# A minibinder against adenylate kinase isoenzyme 6 homolog

The target was the adenylate kinase isoenzyme 6 homolog from Attini.

Target sequence: MNTRRSLPNILLCGPPGVGKSTLANLLEEDTELNWIDVNKVAIDSGCVSEYDEELQCSIFDGNTLVKLMEDWMKKGGQIVDYRTADLFPPSWFDAVFVLKANNATLDDRLHKRWKTERKTKNKPDNNLGAEIFVIVIHETQESFNPEIVYELTNNVPEDMPINVDRILEWMEEWIKDNM

Starting binder sequence: SPPISEQKLIRMAIVLFHALGIPPPKLPVIIVIAQKRRMSEDDFIEFISKKFGKGAGDIARYGLKRLEDPKFRERLDQFTELSDQLKEGVKELQ

The two are predicted to dock like this:
Amino acid sequence: MNTRRSLPNILLCGPPGVGKSTLANLLEEDTELNWIDVNKVAIDSGCVSEYDEELQCSIFDGNTLVKLMEDWMKKGGQIVDYRTADLFPPSWFDAVFVLKANNATLDDRLHKRWKTERKTKNKPDNNLGAEIFVIVIHETQESFNPEIVYELTNNVPEDMPINVDRILEWMEEWIKDNM
Amino acid sequence: SPPISEQKLIRMAIVLFHALGIPPPKLPVIIVIAQKRRMSEDDFIEFISKKFGKGAGDIARYGLKRLEDPKFRERLDQFTELSDQLKEGVKELQ
């Protein structure tokens, strides 16, 4: 039996640099939905485990984070923004939107973030981005009913308002069906 | 099961960087740990699962399967600067 929520819960996922946070912010501005930036919430709430000496970094406490988010997700109306899908109970979400960008765009954004240089001149068709998307979408499809998983392309700035509109249209139909 | 070769670990580090955003300074640490423990592919998947979550482990599993394709390996090998950074980092940690 589905939990009846007045507003939907959606998951935005995909590789880093694909534009999840930008899309989440725009949706929050245009709707009554609330953006949950999982990385920020985990840090701000102290849902990170002790420092890992081998990796020299802090690691998420996923079980504690899920317990923290549980009441928010029961209320509905949440946009969850995270890199992967399997941390969360599948029943939390009414739709999952997987963002995709072409190889050149994604690679450029990611390497700029870490200030790694690329020296491959006249790089022909390097489809690494497409191969990475296949890997990521496979993980998402293992976690969710494929009928609620949607792919969004985010290659150029003009894609963003199109993606916003697609999610708004989905949400309007969902609200009608769940009134 | 044989331990994962250094070249395969470098390729997987490139996959994990792009798919998960694992920071480049941490990738040589992961490689060295895998080498020191003589991790098989299954050991590596479990290690990634424990440190970065089950979804990250699943991505590592599928990425290792994708490395069986020579064209995928060729695409990863085109990231020569990142590969060189990883090799330097591994050498410095040894």
């Amino acid at each position: 039996m589905n939990t009846r929520r007045s507003l939907p819960n959606i998951l935005l996922c995909g590789p880093p640099g694909v534009g999840k946070s930008t899309l989440a912010n725009l949706l929050e501005e245009d709707t009554e939905l609330n953006w949950i930036d999982v990385n920020k919430v985990a840090i701000d709430s102290g849902c990170v485990s002790e420092y890992d000496e081998e990796l020299q970094c802090s690691i998420f406490d996923g079980n504690t984070l899920v317990k923290l988010m549980e009441d928010w997700m029961k209320k509905g109306g949440q946009i969850v923004d995270y890199r992967t899908a399997d941390l969360f109970p599948p029943s939390w979400f009414d739709a999952v939107f997987v963002l995709k960008a072409n190889n050149a765009t994604l690679d450029d954004r990611l390497h700029k973030r870490w200030k790694t240089e690329r020296k491959t001149k006249n790089k022909p068709d390097n489809n690494l981005g497409a191969e990475i998307f296949v890997i990521v979408i496979h993980e998402t499809q293992e976690s969710f009913n494929p009928e609620i998983v949607y792919e969004l392309t985010n290659n150029v700035p003009e894609d963003m308002p199109i993606n916003v509109d697609r999610i708004l249209e989905w949400m309007e139909e969902w609200i009608k069906d769940n009134m | 099961s044989p331990p994962i070769s250094e070249q395969k670990l470098i390729r997987m580090a490139i996959v994990l960087f792009h798919a998960l955003g694992i920071p480049p300074p941490k990738l040589p640490v992961i490689i060295v740990i895998a080498q020191k423990r003589r991790m098989s592919e299954d050991d590596f998947i479990e290690f990634i699962s424990k440190k970065f979550g089950k979804g990250a482990g699943d991505i590592a599993r599928y990425g290792l399967k994708r490395l069986e394709d020579p064209k995928f390996r060729e695409r990863l090998d085109q990231f020569t600067e990142l590969s060189d950074q990883l090799k330097e980092g591994v050498k410095e940690l040894q």

Nothing was measured experimentally: all structures and binding effects are computational predictions.

## The target's H138 helix and L55 region

In round 1, the binder with Y62H was a weaker predicted hit than the starting design, which remained the baseline. Y62, in binder helix 4, had rested against target V134, I135 and H138. The variant could not be placed reliably on the target, perhaps because the smaller, more polar histidine covered this largely nonpolar patch poorly.

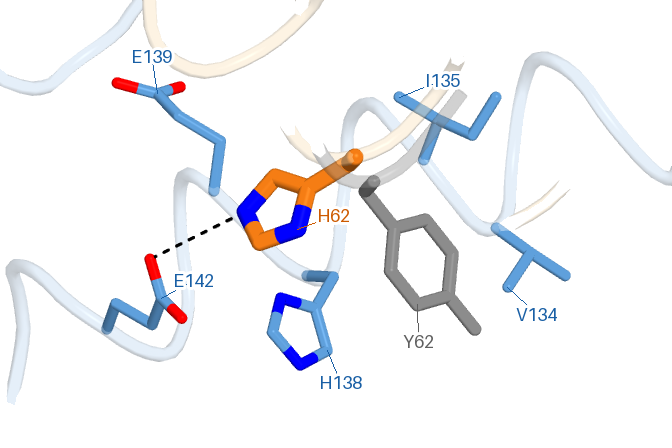
Y62H near target V134, I135 and H138, with the old side chain gray, the new one orange and target residues blue. Dashes in these pictures mark polar contacts in a single prediction; the text counts only contacts that most of the models share.

Following K26V in round 2, the complex was predicted to be more stable. K26, in binder helix 2, had touched target L55 and hydrogen-bonded to the backbone of L55 and Q56. Valine instead packed against target C57, while binder F47 gained contact with L55. A compact nonpolar group may have suited this surface better than a flexible, charged one. K26V entered the baseline.

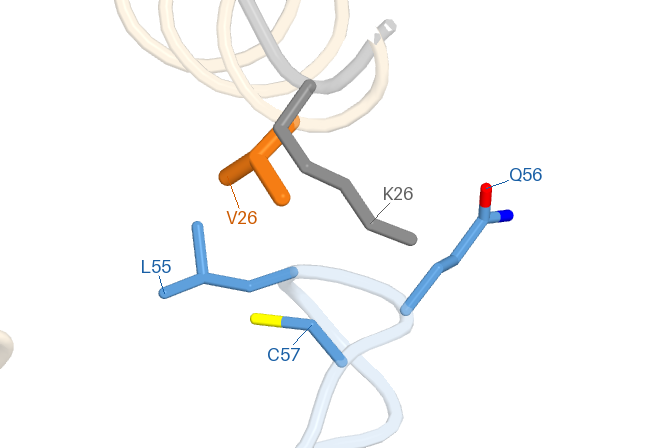
K26V beside target L55, Q56 and C57.

## Around target R83, D52 and E54

With L20P in round 3, predicted binding got far worse. L20, in binder helix 1, had lain against target R83, and the variant had no dependable bound arrangement. Proline lacks a backbone amide hydrogen, so it may have distorted the helix as well as removing leucine's packing.

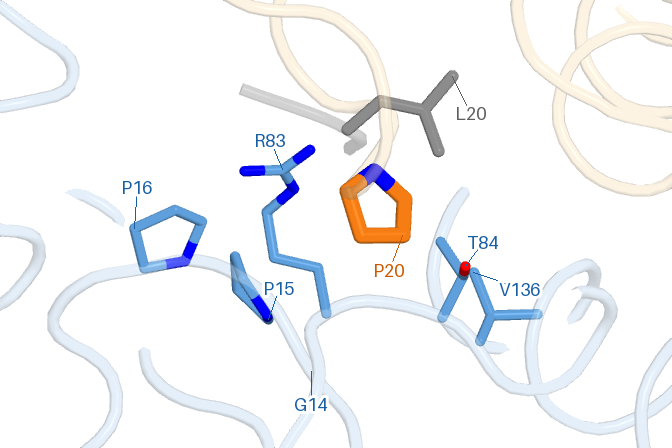
L20P near target P15, P16, R83 and T84.

The round 4 variant, K51F with Q78K, was computed to be strongly affinity-lowering. K51, in binder helix 3, had formed salt bridges with target D52 and E54 and touched L55; Q78, in helix 5, had only grazed target D125. The new interface was uncertain. Losing a positive charge beside the acidic patch was a plausible cause, although neither mutation was tested alone.

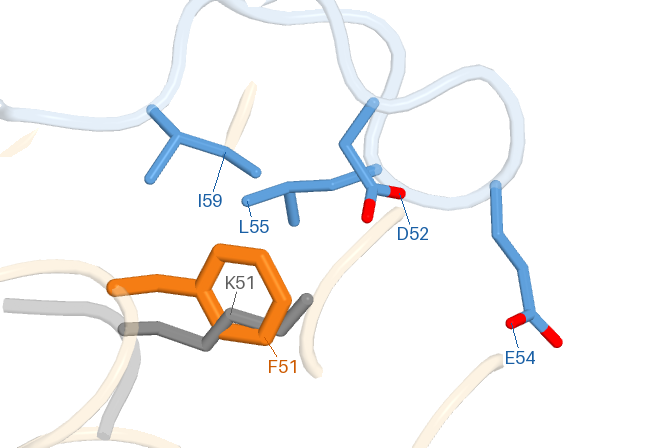
K51F beside target D52, E54, L55 and I59.

In round 5, the variant with F52W and R61S was modelled as a severely compromised binder. F52, in binder helix 3, had packed against target L55, whereas R61, in helix 4, had no consistent partner on the target. No reliable complex emerged. Tryptophan may have been too bulky, but an effect of R61S on the binder's fold could not be excluded.

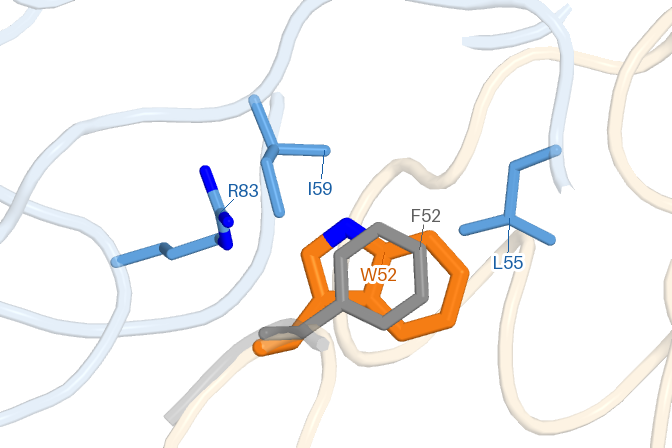
F52W near target L55, I59 and R83.

## Around target W114

Carrying V26F and L82N in round 6, the binder was impaired in predicted binding relative to the baseline. Binder position 26 still touched target C57. L82, in binder helix 6, had packed against target T116 and made backbone hydrogen bonds with T116 and E117; asparagine lay against target W114 instead. Among other shifts, binder Q78 gained a hydrogen bond to target N126, while binder R75 lost its salt bridge to target D125. The cost could not be assigned to either mutation.

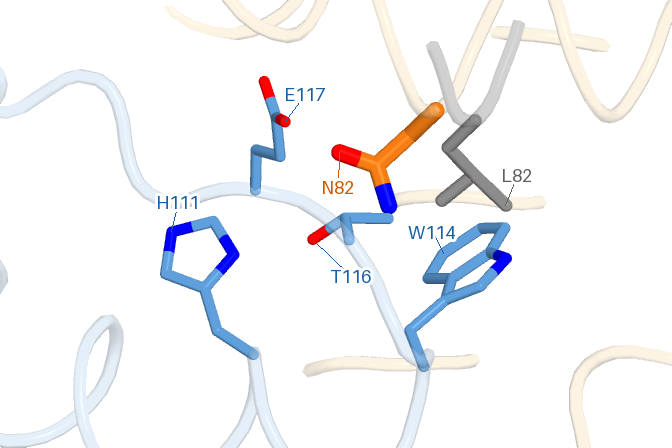
L82N near target W114, T116 and E117.

In round 7, the binder with I22L was a weaker predicted hit than the baseline. I22, in the loop after binder helix 1, had made no lasting target contact, and leucine only brushed target W114. Binder R75 again lost its salt bridge to target D125. The local contacts did not explain the decline, which may have been indirect.

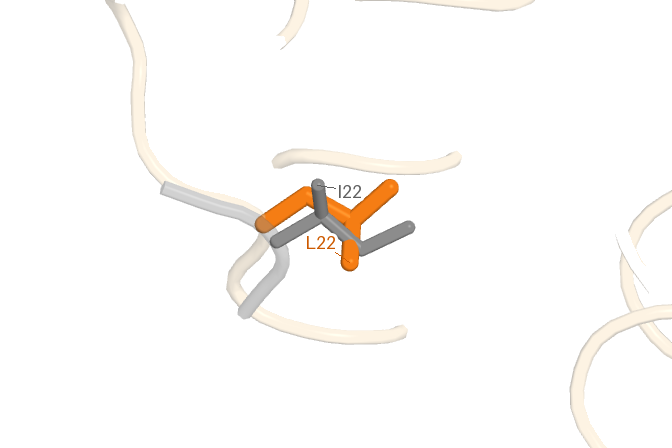
I22L, with no target residue close enough to be drawn.

Following F17N and F47R in round 8, the complex was predicted to be far less stable. F17, in binder helix 1, had nestled against target L110, H111 and W114, and F47, in helix 3, against target L55. The variant's placement was unresolved. Exchanging aromatic rings for polar groups probably removed useful packing, though the share of each mutation was unknown.

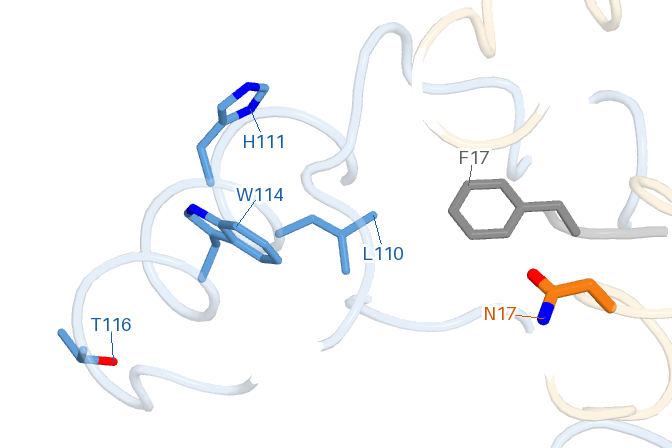
F17N beside target L110, H111 and W114.

## The target helix bearing I132 and I135

When it came to I59W in round 9, predicted binding got much worse. I59, in binder helix 4, had fitted against target I135 and E139. Tryptophan yielded no trustworthy complex, suggesting that its broad ring could not occupy a space suited to isoleucine.

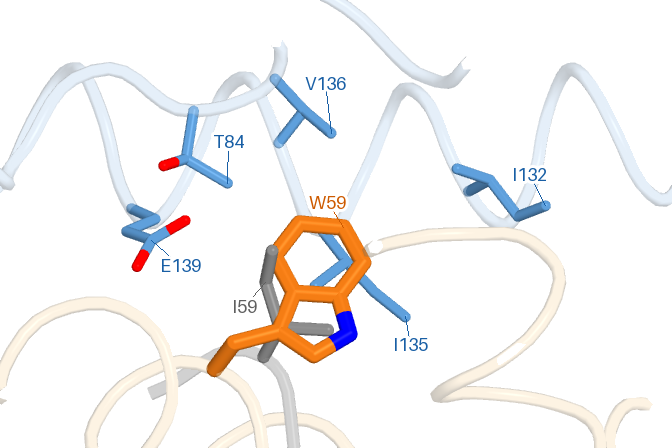
I59W near target I135, V136 and E139.

Variant A19W, in round 10, was predicted to be sharply affinity-lowering. A19, in binder helix 1, had lightly touched target P15, P16, I132 and V136, and the variant could not be positioned with confidence. Light contact need not mean spare room: alanine may have sat in a recess too tight for a large residue.

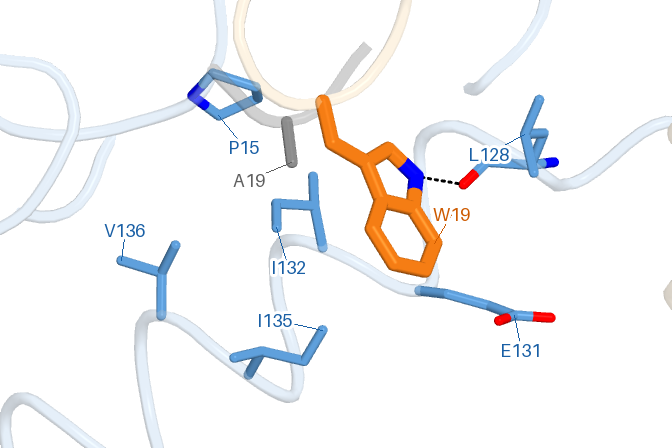
A19W among target P15, I132, I135 and V136.

## Target Q56 and the L128 patch

In round 11, the variant with V29R and F79Q behaved as a greatly improved binder in the predictions. In binder helix 2, R29 kept valine's contact with target L55 and added packing and a hydrogen bond to Q56, as arginine's long stem and polar tip allow. Binder loop residue F79 had touched target D107, H111, E117 and L128; glutamine retained only L128.

Elsewhere, binder F72 and E81 gained contacts with target I135 and K119, respectively, while binder F17 and F47 lost theirs with target H111 and L55. The bond to Q56 may have helped, as may replacing a ring near acidic residues, but neither effect was isolated. Both mutations joined the baseline.

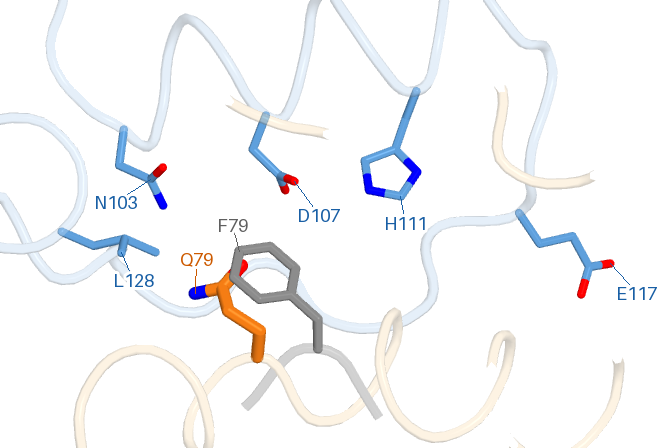
F79Q near target D107, H111, E117 and L128.

Carrying H18L and V90I in round 12, the binder was essentially unchanged in predicted binding. H18, in binder helix 1, had touched target I132, and leucine also reached L110 and L128. Position 90, in binder helix 6, made no sustained target contact either way. Contacts around target W114 shifted too, but the added packing brought no clear benefit, and neither mutation was kept.

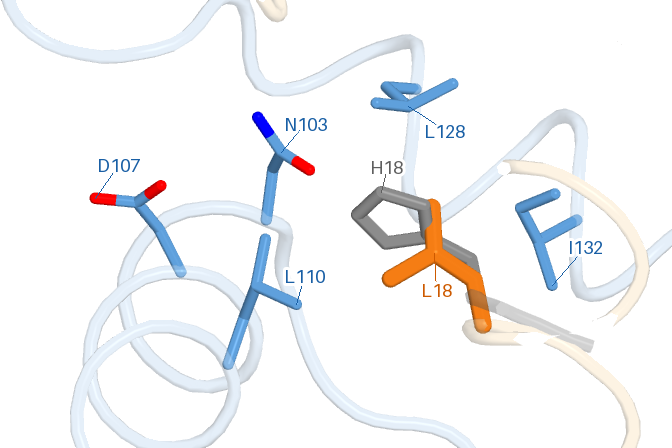
H18L beside target L110, L128 and I132.

## The target's R83–D86 loop and its neighbours

In round 13, the binder with L20D was a far weaker predicted hit than the baseline. Binder L20 had packed against target R83, and although aspartate can pair with arginine, no credible complex formed. Together with L20P, this suggested a need for a nonpolar residue that supports a helix.

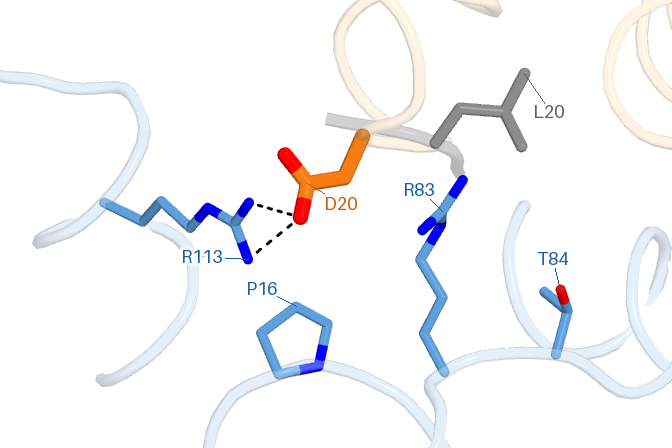
L20D near target P16, R83, T84 and R113.

Following I59W in round 14, now on the baseline containing V29R and F79Q, the complex was predicted to be much less stable. Binder I59 had still rested against target I135 and E139, and tryptophan again left the binding geometry uncertain. The repeat supported the inference that space here was limited.

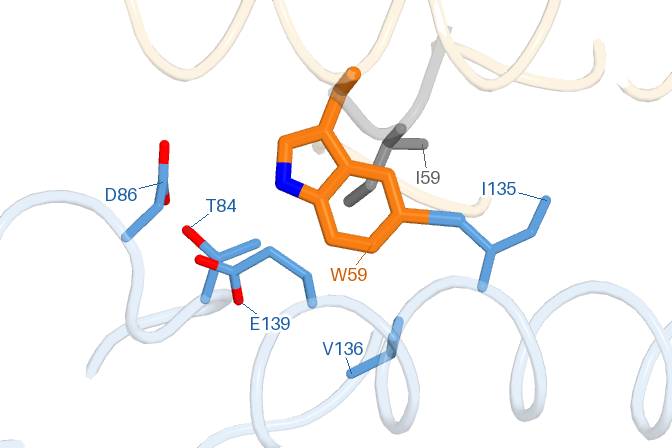
I59W near target T84, D86, I135 and E139.

With D58N in round 15, predicted binding got better. D58, in binder helix 4, had held a negative charge close to target D86. Asparagine, similar in size but neutral, hydrogen-bonded to D86, probably turning a repulsion into an attraction. Binder L20 also gained a backbone hydrogen bond to target R83, although binder G55 and Y62 lost hydrogen bonds to target D86 and H138, respectively. D58N was carried forward.

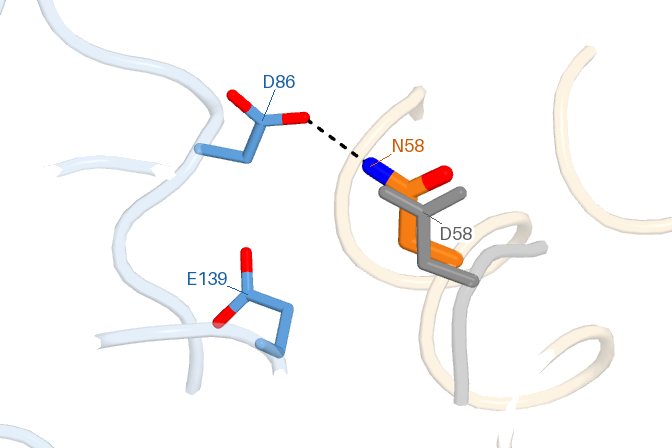
D58N beside target D86 and E139.

The round 16 variant, G21V with G63V, was computed to be strongly affinity-lowering. Binder loop position 21 traded a glancing contact with target P16 for one with R83. In helix 4, position 63 went from skimming target I135 to packing against it. Meanwhile, binder F52 lost its backbone hydrogen bond to target R83, and binder K54 and N58 lost contacts with target D86. Added bulk at either glycine may have displaced the binder from this loop.

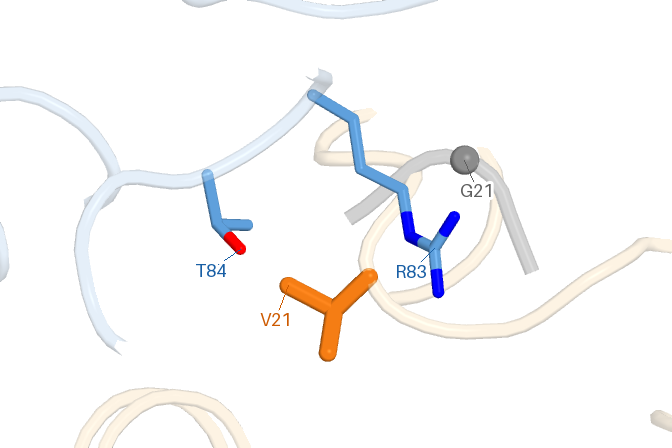
G21V near target R83 and T84, with the old binder laid onto the new pose.

In round 17, variant A19K was modelled as a badly compromised binder. Binder A19 had sat just within reach of target P15, P16, I132 and V136, and lysine gave no reliable placement. As with tryptophan, size was the likely problem, perhaps compounded by a charge in nonpolar surroundings.

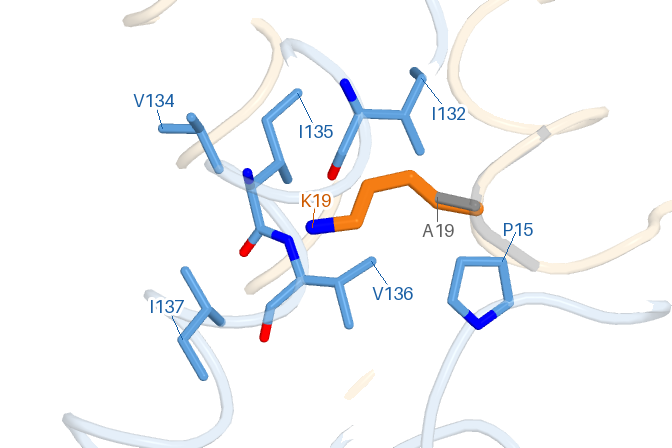
A19K near target P15, I132 and V136, with the variant laid onto the earlier design's pose.

## The interface as a whole

The best design came from round 15. It carried K26V, V29R, D58N and F79Q and was predicted to bind far better than the start.

Final binder sequence: SPPISEQKLIRMAIVLFHALGIPPPVLPRIIVIAQKRRMSEDDFIEFISKKFGKGAGNIARYGLKRLEDPKFRERLDQQTELSDQLKEGVKELQ

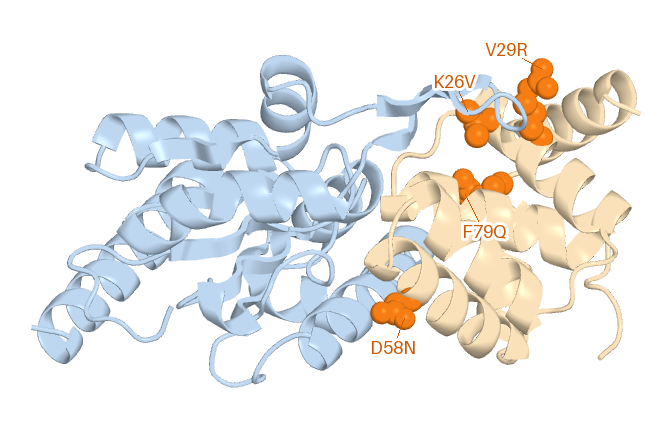
The whole final complex, with the target pale blue, the binder pale orange and side chains that differ from the start as orange spheres.

Around target D52 to C57, the predictions favored a compact nonpolar residue at binder position 26. They also favored lysine at 51 facing the acidic residues, phenylalanine at 52, and arginine at 29 together with glutamine at 79 near target L128, although these were tested only in paired mutations. Opposite target D86, they preferred a neutral hydrogen-bond donor at binder position 58 to a negative charge.

Along the target helix from L128 to E139, the predictions favored isoleucine at binder position 59 and tyrosine at 62. Binder R66 and R75 formed salt bridges with target E131 but were never varied. Between that helix and the neighbouring target loops, the preferred binder residues were a small alanine at 19 and a nonpolar, helix-forming leucine at 20.

The predictions argued against large side chains at binder position 19, tryptophan at 59, proline or aspartate at 20, leucine at 22, and replacing both G21 and G63 with valine or both F17 and F47 with polar residues. Overall, they favored matching local size and charge over simply adding contact.